# Substitutions in a nanobody against a ribosomal L7Ae/L30e/S12e/Gadd45 family protein

The target was a ribosomal L7Ae/L30e/S12e/Gadd45 family protein from Eubacteriales.

Target sequence: MQKNKLLSMLGIAKRAGALSMGHDAAVNSLFSKKAEAIVLACDVSQRAERDMRILAEKHGSGVCVFRADITMEEIFLACGYKAGILAVCNPEFSKKIISLINE

Starting nanobody, numbered sequentially along the chain: QVQLVESGGGLVQPGGSLRLSCAASRSTLRIEFVGWYRQAPGKERESVASHPLGYSADYADSVKGRFTISRDNAKNTVYLQMNSLKPEDTAVYYCTTLAARGEGLSWGQGTQVTVSS

Folding the sequences together gives this model.
């Protein structure tokens, strides 16, 4: 139920230009201080999750990393681009996405 | 593709109120997202309010409780009610929308809000 609302919100955020999708894009968003939150697909590797959490701790200035119960394929269907790592680059979209993840 | 025209800005004293309007030109696709952004001189543009259709609105912490976003779908118009205005609210305010199946935000030209005694 909340999964569908989360995926729909990700699609809106992507079309609004508020998502950076993929590892390199997310890392760039952290370094440029544009990332407000990092979202990981549930099927991303443990290594990729660990590496992203380390980068966010070192360079993210309070950016939190959330592992959502959504797959990379579901992200592809919602956003039109397949990725396991997303940076949310807008504070209001970030608040809403985090709220949907935590329900 | 959607043309947006903001109005309702002006000069107001601290503690005052203004209502900004954002009229969308007719392309009657459902508006899936409405946002208000502002830019003060010498600063980066910042998000103030957002309302994705089917979700609750969210606000920047600095305006929460003072600003309210609303819509009048019959008039194809979006509003930002701004109460208890402070000098730090002085900025050019822009409305943005995302129509159904649209890519990227449509932006208005902006309307100046000045809060000064």
């Amino acid at each position: 139920m909340q999964k569908n609302k989360l995926l729909s919100m990700l699609g809106i955020a992507k079309r609004a230009g508020a998502l950076s999708m993929g590892h390199d894009a997310a890392v760039n968003s952290l370094f440029s201080k544009k990332a407000e939150a990092i979202v990981l697909a549930c099927d991303v590797s443990q290594r990729a999750e660990r590496d992203m959490r380390i980068l966010a701790e070192k360079h993210g200035s309070g950016v939190c990393v959330f592992r959502a119960d959504i797959t990379m394929e579901e992200i592809f269907l919602a956003c039109g681009y397949k990725a396991g790592i997303l940076a949310v680059c807008n504070p209001e979209f970030s608040k809403k996405i985090i709220s949907l993840i935590n329900e | 593709q959607v043309q947006l025209v903001e109005s309702g800005g002006g000069l107001v004293q601290p503690g005052g109120s203004l209502r900004l309007s954002c009229a969308a030109s007719r392309s009657t696709l459902r508006i899936e997202f409405v946002g208000w952004y502002r830019q003060a001189p010498g600063k980066e543009r910042e998000s103030v309010a957002s309302h994705p259709l089917g979700y609750s609105a969210d606000y920047a912490d600095s305006v929460k409780g003072r600003f309210t976003i609303s819509r009048d779908n019959a008039k194809n118009t979006v509003y930002l009610q701004m109460n208890s205005l402070k000098p730090e609210d002085t900025a050019v305010y822009y409305c943005t929308t995302l129509a159904a199946r649209g890519e990227g935000l449509s932006w208005g030209q902006g309307t100046q809000v000045t809060v000064s005694s």

All structures and binding effects described here were predicted by computation, and none was measured.

1. Leu105Arg, in the binder's CDR3, made predicted affinity fall sharply. Leu105 had rested against Ala16 in a target helix, whereas the arginine variant could not be placed reliably on the target. Alanine offers only a methyl group, so a long, charged side chain was probably a poor replacement for its nonpolar partner. The starting design remained the parent, the design on which the next step was built.

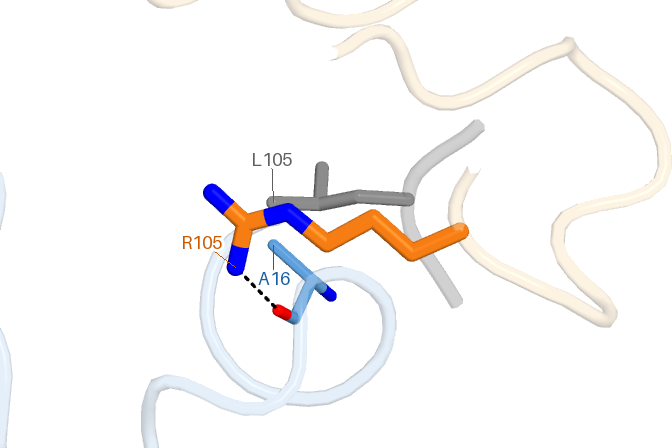
Leu105Arg beside target Ala16, with the old side chain in gray, the new one in orange and the target residue in blue. In every panel, a dashed line is a polar contact in that particular model; the text counts only contacts that most of the models share.

2. With Phe33Tyr/Ala100Tyr, in CDR1 and CDR3, computed binding went up by a large margin. Binder Phe33 had lain against target Phe93, and Tyr33 kept that contact while also reaching target Ile12. Binder position 100 only grazed target Arg15, whether it held alanine or tyrosine. Fuller coverage of the target's nonpolar surface by Tyr33 was a plausible explanation, but the substitutions came together and neither could take the credit alone. Both were carried forward in the new parent.

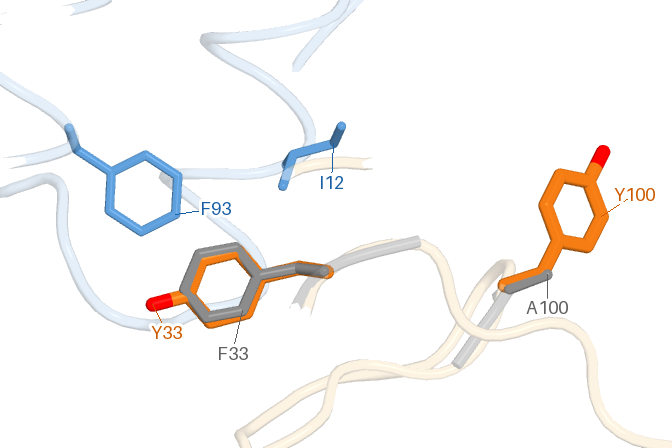
Phe33Tyr/Ala100Tyr with target Ile12 and Phe93.

3. Gly102Glu, in CDR3, left predicted affinity about where it was. Either residue hydrogen-bonded to target Arg15 through its backbone, and binder Ala99 gained a backbone hydrogen bond to the same arginine. A contact made by the main chain can survive a change of side chain, which may explain the tolerance. The added bond brought no clear benefit, and the parent was kept.

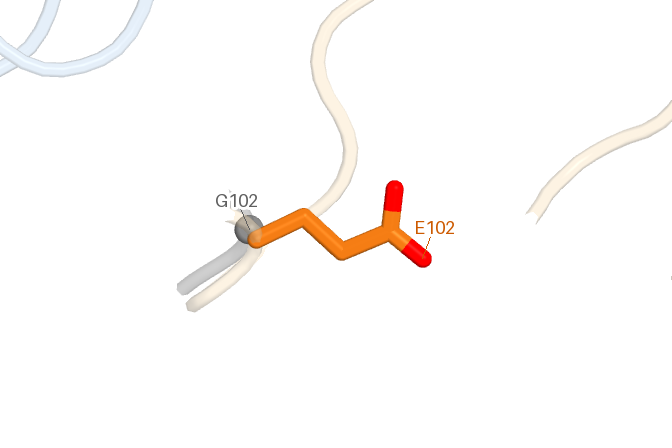
Gly102Glu, with no target residue near enough to be drawn.

4. The CDR2 variant Tyr55Val/Tyr59Pro was predicted to bind far more weakly. In the parent, Tyr55 lay against target Lys5, Met9, Lys96 and Leu100 and hydrogen-bonded to the backbone of Lys5 and Met9, while the backbone of binder Tyr59 bonded to target Lys95. No dependable complex emerged for the variant. Valine lacks the reach and hydroxyl of tyrosine, and proline restricts the backbone, so either could have been responsible. Neither was kept.

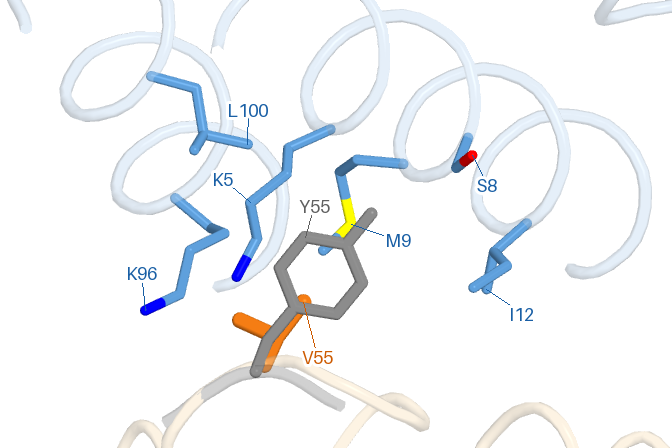
Tyr55Val overlaid on the parent's pose, with target Lys5, Met9, Lys96 and Leu100 among its neighbours.

5. Tyr33Thr/Tyr100Lys was expected to hurt binding. The nanobody settled in a different orientation: Thr33 met target Leu77 in place of Ile12 and Phe93, and Lys100 brushed target Gln2 and Asn4 in place of Arg15. Losing the aromatic ring at binder position 33 may have loosened the original arrangement, although the new lysine could also have contributed. The parent retained both tyrosines.

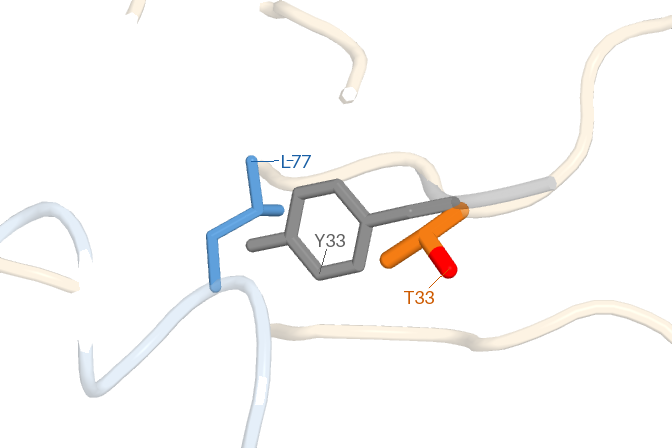
Tyr33Thr beside target Leu77, with the parent overlaid on the variant's pose.

6. Leu105Pro sent computed binding down steeply. The parent's leucine had touched target Ala16, and with proline the binding mode became uncertain. Proline is uncharged, but it has a shorter reach and constrains the main chain. Together with the arginine of step 1, this suggested that the position favored a side chain that was both nonpolar and shaped like leucine. Leu105 stayed.

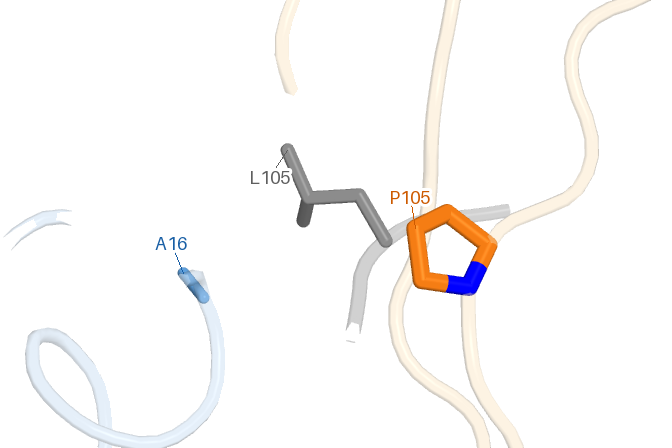
Leu105Pro overlaid on the parent's pose, next to target Ala16.

7. After Pro52Lys/Tyr59Arg, both in CDR2, predicted affinity fell a long way. Binder Pro52 had sat against target Met9, and the Tyr59 backbone had bonded to target Lys95; the variant gave no trustworthy contacts to compare. One substitution put a charge beside a nonpolar residue, and the other added positive charge near a target lysine. Either might have been unfavorable, and the pair was dropped.

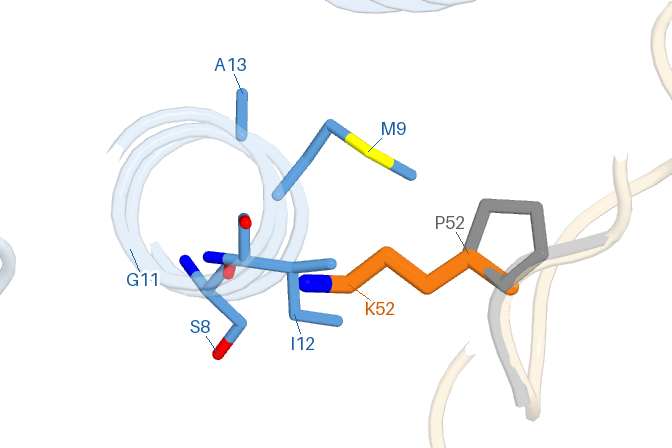
Pro52Lys overlaid on the parent's pose, near target Ser8, Met9, Gly11, Ile12 and Ala13.

8. Gly54Phe/Tyr59Asp, also in CDR2, was expected to hurt greatly. Both original residues had used their backbones to make hydrogen bonds, Gly54 to target Lys5 and Tyr59 to target Lys95. The variant's position on the target was unresolved. Glycine permits loop conformations that other residues adopt with difficulty, so phenylalanine may have distorted the loop, but its effect could not be separated from that of the aspartate. The parent was unchanged.

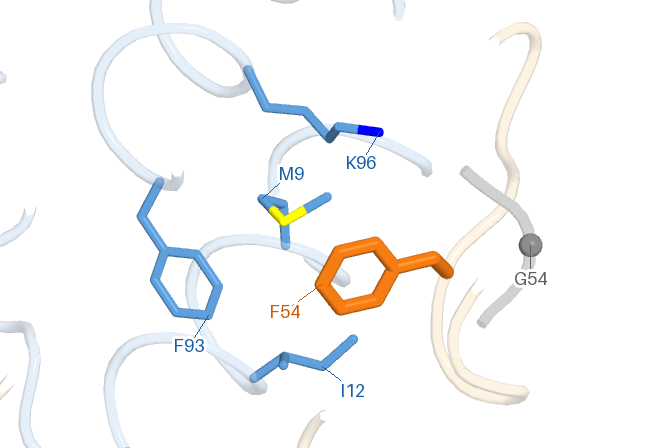
Gly54Phe with target Met9, Ile12, Phe93 and Lys96.

9. For Asp58Tyr/Leu98Gln, computed binding went far down. Asp58 in CDR2 had formed a salt bridge with target Lys96 and touched target Glu92, while Leu98 in CDR3 had leaned on target Ile12 and Arg15. No reliable arrangement was found for the variant. The pair removed a complementary charge and made a nonpolar contact residue polar, giving two plausible causes for the loss. It was not carried forward.

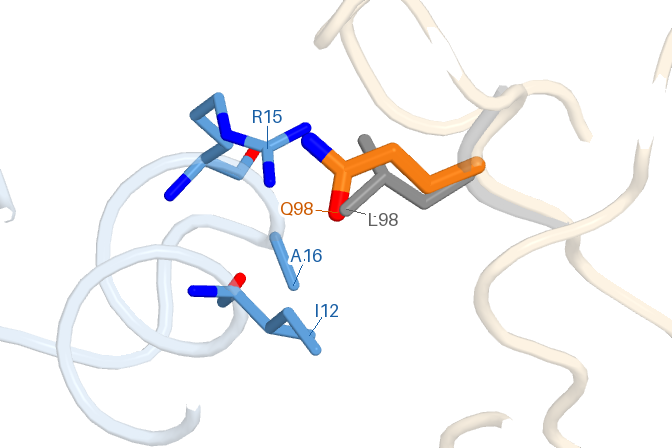
Leu98Gln overlaid on the parent's pose, with target Ile12, Arg15 and Ala16.

10. Asp58Ile alone also lowered predicted affinity greatly. Isoleucine made contact with target Glu92, Lys95 and Lys96, but could not form the salt bridge to Lys96. Nearby, binder Gly54 lost its backbone hydrogen bond to target Lys5, and binder Tyr55 lost contact with target Leu100. Nonpolar bulk apparently could not replace a negative charge beside these lysines, and the disturbance seemed to spread along CDR2. Asp58 was retained.

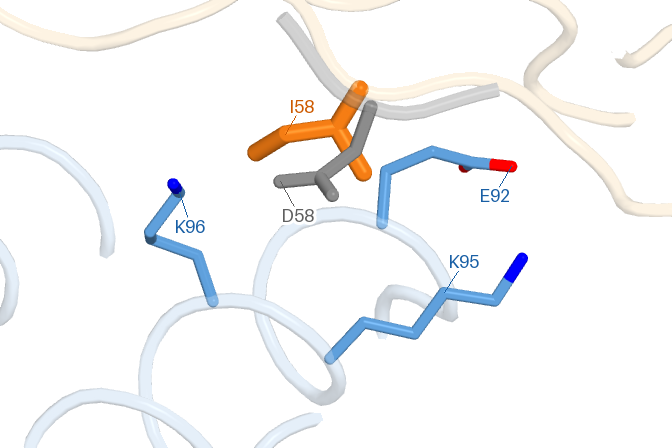
Asp58Ile with target Glu92, Lys95 and Lys96.

11. With Tyr55Glu/Glu103Gln, the nanobody was predicted to bind much more weakly. The first substitution removed the ring that had spanned target Lys5, Met9, Lys96 and Leu100. The second neutralized a CDR3 residue that had formed a salt bridge with target Lys14 and lain against target Arg15. The modelled complex was too uncertain to show new contacts, and either loss might have mattered. The parent stood.

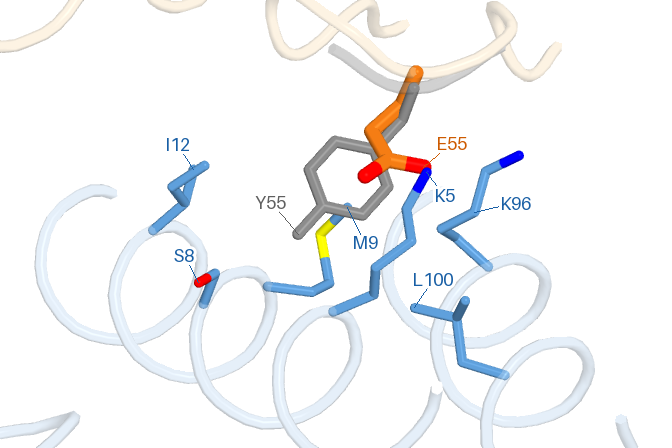
Tyr55Glu overlaid on the parent's pose, near target residues including Lys5, Met9, Lys96 and Leu100.

12. Tyr55Asp, made on its own, caused a large fall in predicted affinity. Where tyrosine had supplied broad packing and hydrogen bonds to the backbone of target Lys5 and Met9, aspartate left the binder without a well-defined placement. Methionine, leucine and the hydrocarbon stems of lysines make a largely nonpolar surface, which a short, charged side chain would probably cover poorly. The substitution was set aside.

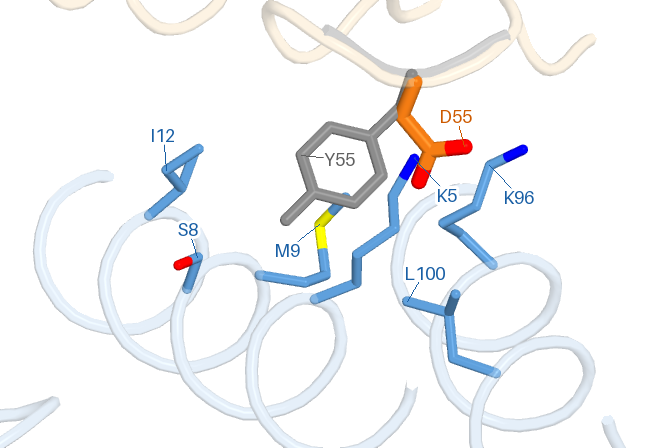
Tyr55Asp overlaid on the parent's pose, with target Lys5, Ser8, Met9, Ile12, Lys96 and Leu100.

13. Tyr55Thr was likewise expected to hurt severely. Threonine made only glancing contact with target Met9 and Lys96 and none of the tyrosine's hydrogen bonds, and binder Gly54 lost its backbone bond to target Lys5. Because threonine is neutral and has a hydroxyl of its own, charge alone could not account for the results at this position. The size and reach of the ring were the likelier requirement, and Tyr55 stayed.

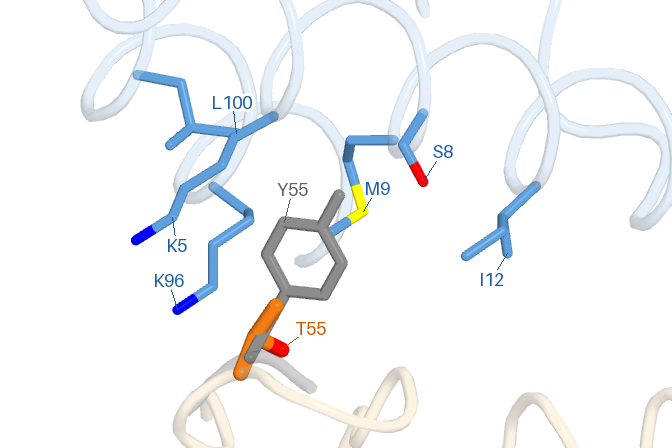
Tyr55Thr among target Lys5, Ser8, Met9, Ile12, Lys96 and Leu100.

14. Gly104Glu, in CDR3, made no appreciable difference to computed binding. Glycine had formed a backbone-to-backbone hydrogen bond with target Arg15, which glutamate only skimmed. Binder Glu103 also lost its salt bridge with target Lys14 and its contact with Arg15. These losses did not explain the level outcome, and they cautioned against treating every modelled contact as essential. The parent kept Gly104.

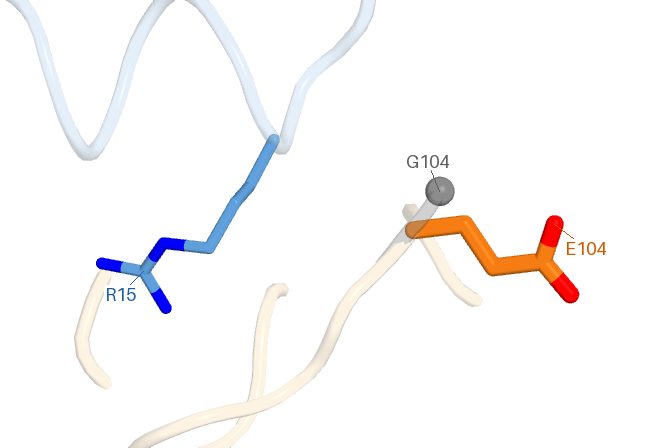
Gly104Glu beside target Arg15.

15. Ser50Ile/Tyr59Arg, in CDR2, drove predicted affinity far below the parent's. Binder Ser50 had fitted against target Glu92, and the Tyr59 backbone had bonded to target Lys95, but the variant could not be positioned with any certainty. A branched, nonpolar side chain may have crowded the glutamate, which favors polar neighbours. The arginine, also present in step 7, was an equally possible cause. Neither substitution was adopted.

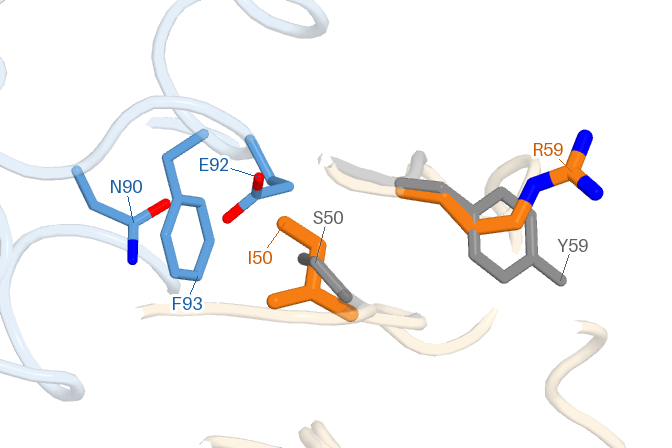
Ser50Ile/Tyr59Arg overlaid on the parent's pose, with target Asn90, Glu92 and Phe93.

16. Ser50Val/Tyr59Met again sent computed binding sharply down. No credible complex remained in which to look for the parent's contacts with target Glu92 and Lys95. This pair added no charge, so repulsion between like charges could not explain it. The result fitted a need for a small polar residue at binder position 50, for tyrosine at 59, or for both. The parent was kept.

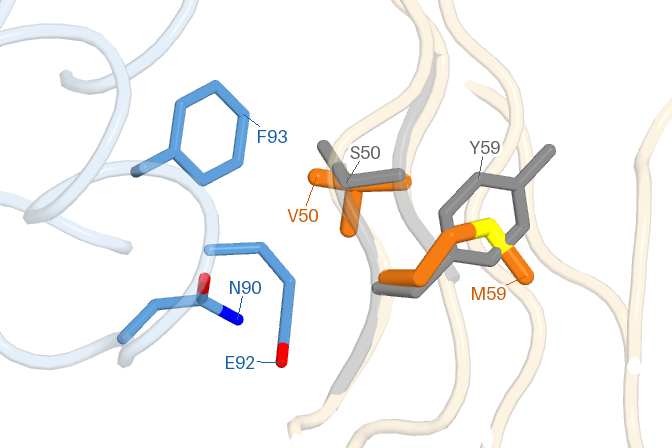
Ser50Val/Tyr59Met overlaid on the parent's pose, near target Asn90, Glu92 and Phe93.

17. The CDR1 variant Tyr33Lys was predicted to bind far more weakly. Tyrosine had covered target Ile12 and Phe93, and with lysine the nanobody had no clear seat on the target. A flexible, charged chain was presumably a poor substitute for a flat ring on this nonpolar patch. As a single substitution, it showed that position 33 mattered independently of position 100. Tyr33 remained.

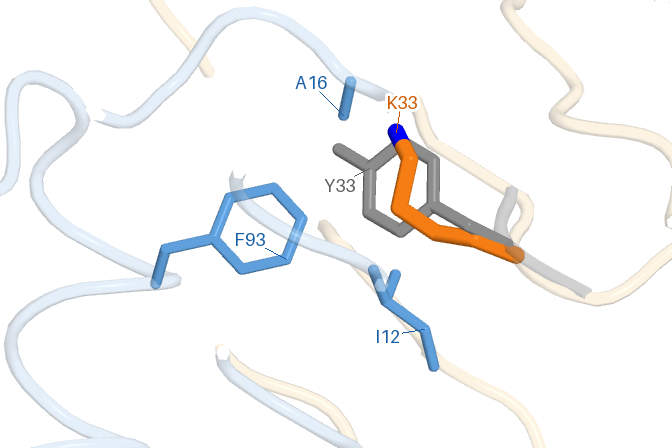
Tyr33Lys overlaid on the parent's pose, with target Ile12, Ala16 and Phe93.

18. With Pro52Phe, in CDR2, predicted affinity rose. Proline had touched only target Met9, whereas phenylalanine also reached target Glu92, Phe93 and Lys96. Binder Tyr33 gained a hydrogen bond to Glu92, and framework Tyr37 came against target Pro91 and Glu92. In exchange, binder Gly54 lost its bond to target Lys5, and binder Tyr55 lost its bonds to the backbone of Lys5 and Met9. The larger ring probably filled the space between the target helices well enough to outweigh those losses. This variant became the parent.

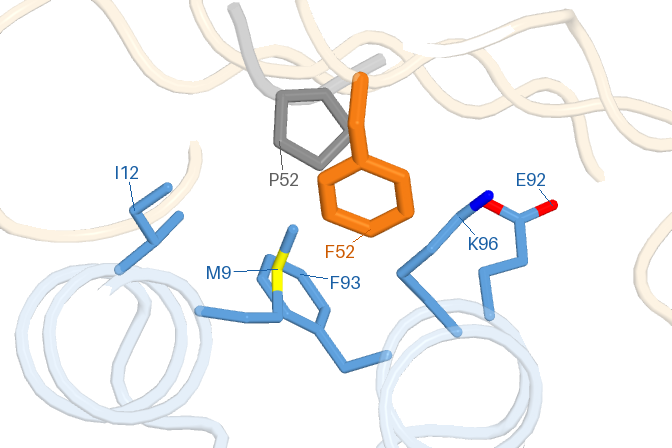
Pro52Phe with target Met9, Ile12, Glu92, Phe93 and Lys96.

19. Tyr55Gly, made on the new parent, was expected to hurt greatly. Tyr55 had still rested on target Met9 and Lys96, while glycine held no consistent contact with the target. Binder Asp58 also lost its salt bridge with Lys96, and binder Glu32 lost contact with target Ile12. Since the tyrosine's hydrogen bonds were already gone in this parent, its value seemed to lie in the packing of its ring and perhaps in steadying other contacts. The substitution was not kept.

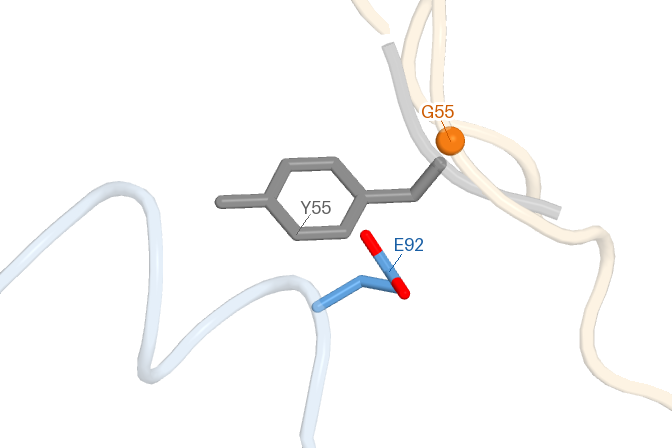
Tyr55Gly with target Glu92, the parent overlaid on the variant's pose.

The best design overall came from step 18. It carried Phe33Tyr/Pro52Phe/Ala100Tyr, had a confidently modelled interface, and was predicted to bind far more tightly than the starting nanobody.

Final sequence: QVQLVESGGGLVQPGGSLRLSCAASRSTLRIEYVGWYRQAPGKERESVASHFLGYSADYADSVKGRFTISRDNAKNTVYLQMNSLKPEDTAVYYCTTLAYRGEGLSWGQGTQVTVSS

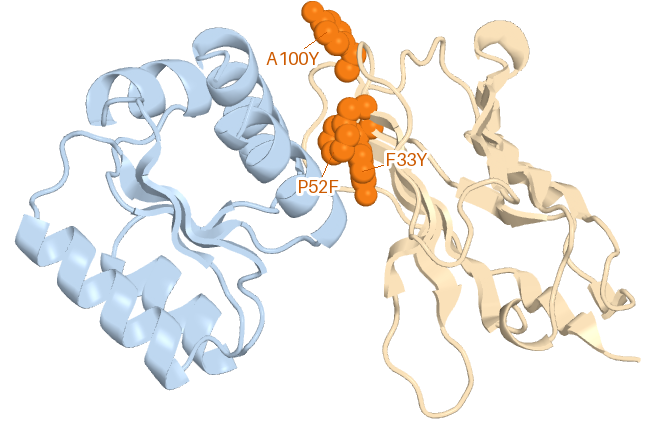
The whole final complex, with the target in pale blue, the binder in pale orange and the side chains that differ from the start as orange spheres.

Against this target, the predictions favored aromatic rings over the helical surface formed by target Met9, Ile12, Phe93 and Lys96. Binder Tyr33 lay on Phe93 and hydrogen-bonded to the adjacent Glu92, Phe52 reached from Met9 across to Phe93 and Lys96, and Tyr55 covered Met9 and Lys96. Beside these rings, the predictions favored an acidic residue at binder position 58 to pair with target Lys96, and leucine at 105 against target Ala16. Binder Tyr100 arrived together with Tyr33, and its own contribution remained unknown.

Polar contacts completed the modelled interface. Framework Tyr37 and Ser47 hydrogen-bonded to target Asn90 and Glu92, respectively, and binder Glu32 formed a salt bridge with target Arg15, though none of these positions was varied. Binder Gly102 and Gly104 met Arg15 through their backbones, and each tolerated glutamate without a gain. Binder Ser50, Gly54, Tyr59, Leu98 and Glu103 were changed only in pairs, so keeping them was prudent although their individual roles were unproven.

The predictions disfavored small or acidic replacements for binder Tyr55, lysine at 33, a nonpolar isoleucine in place of Asp58, and arginine or proline at 105. They favored broad aromatic packing with the salt bridge to target Lys96 intact, even at the cost of some hydrogen bonds nearby.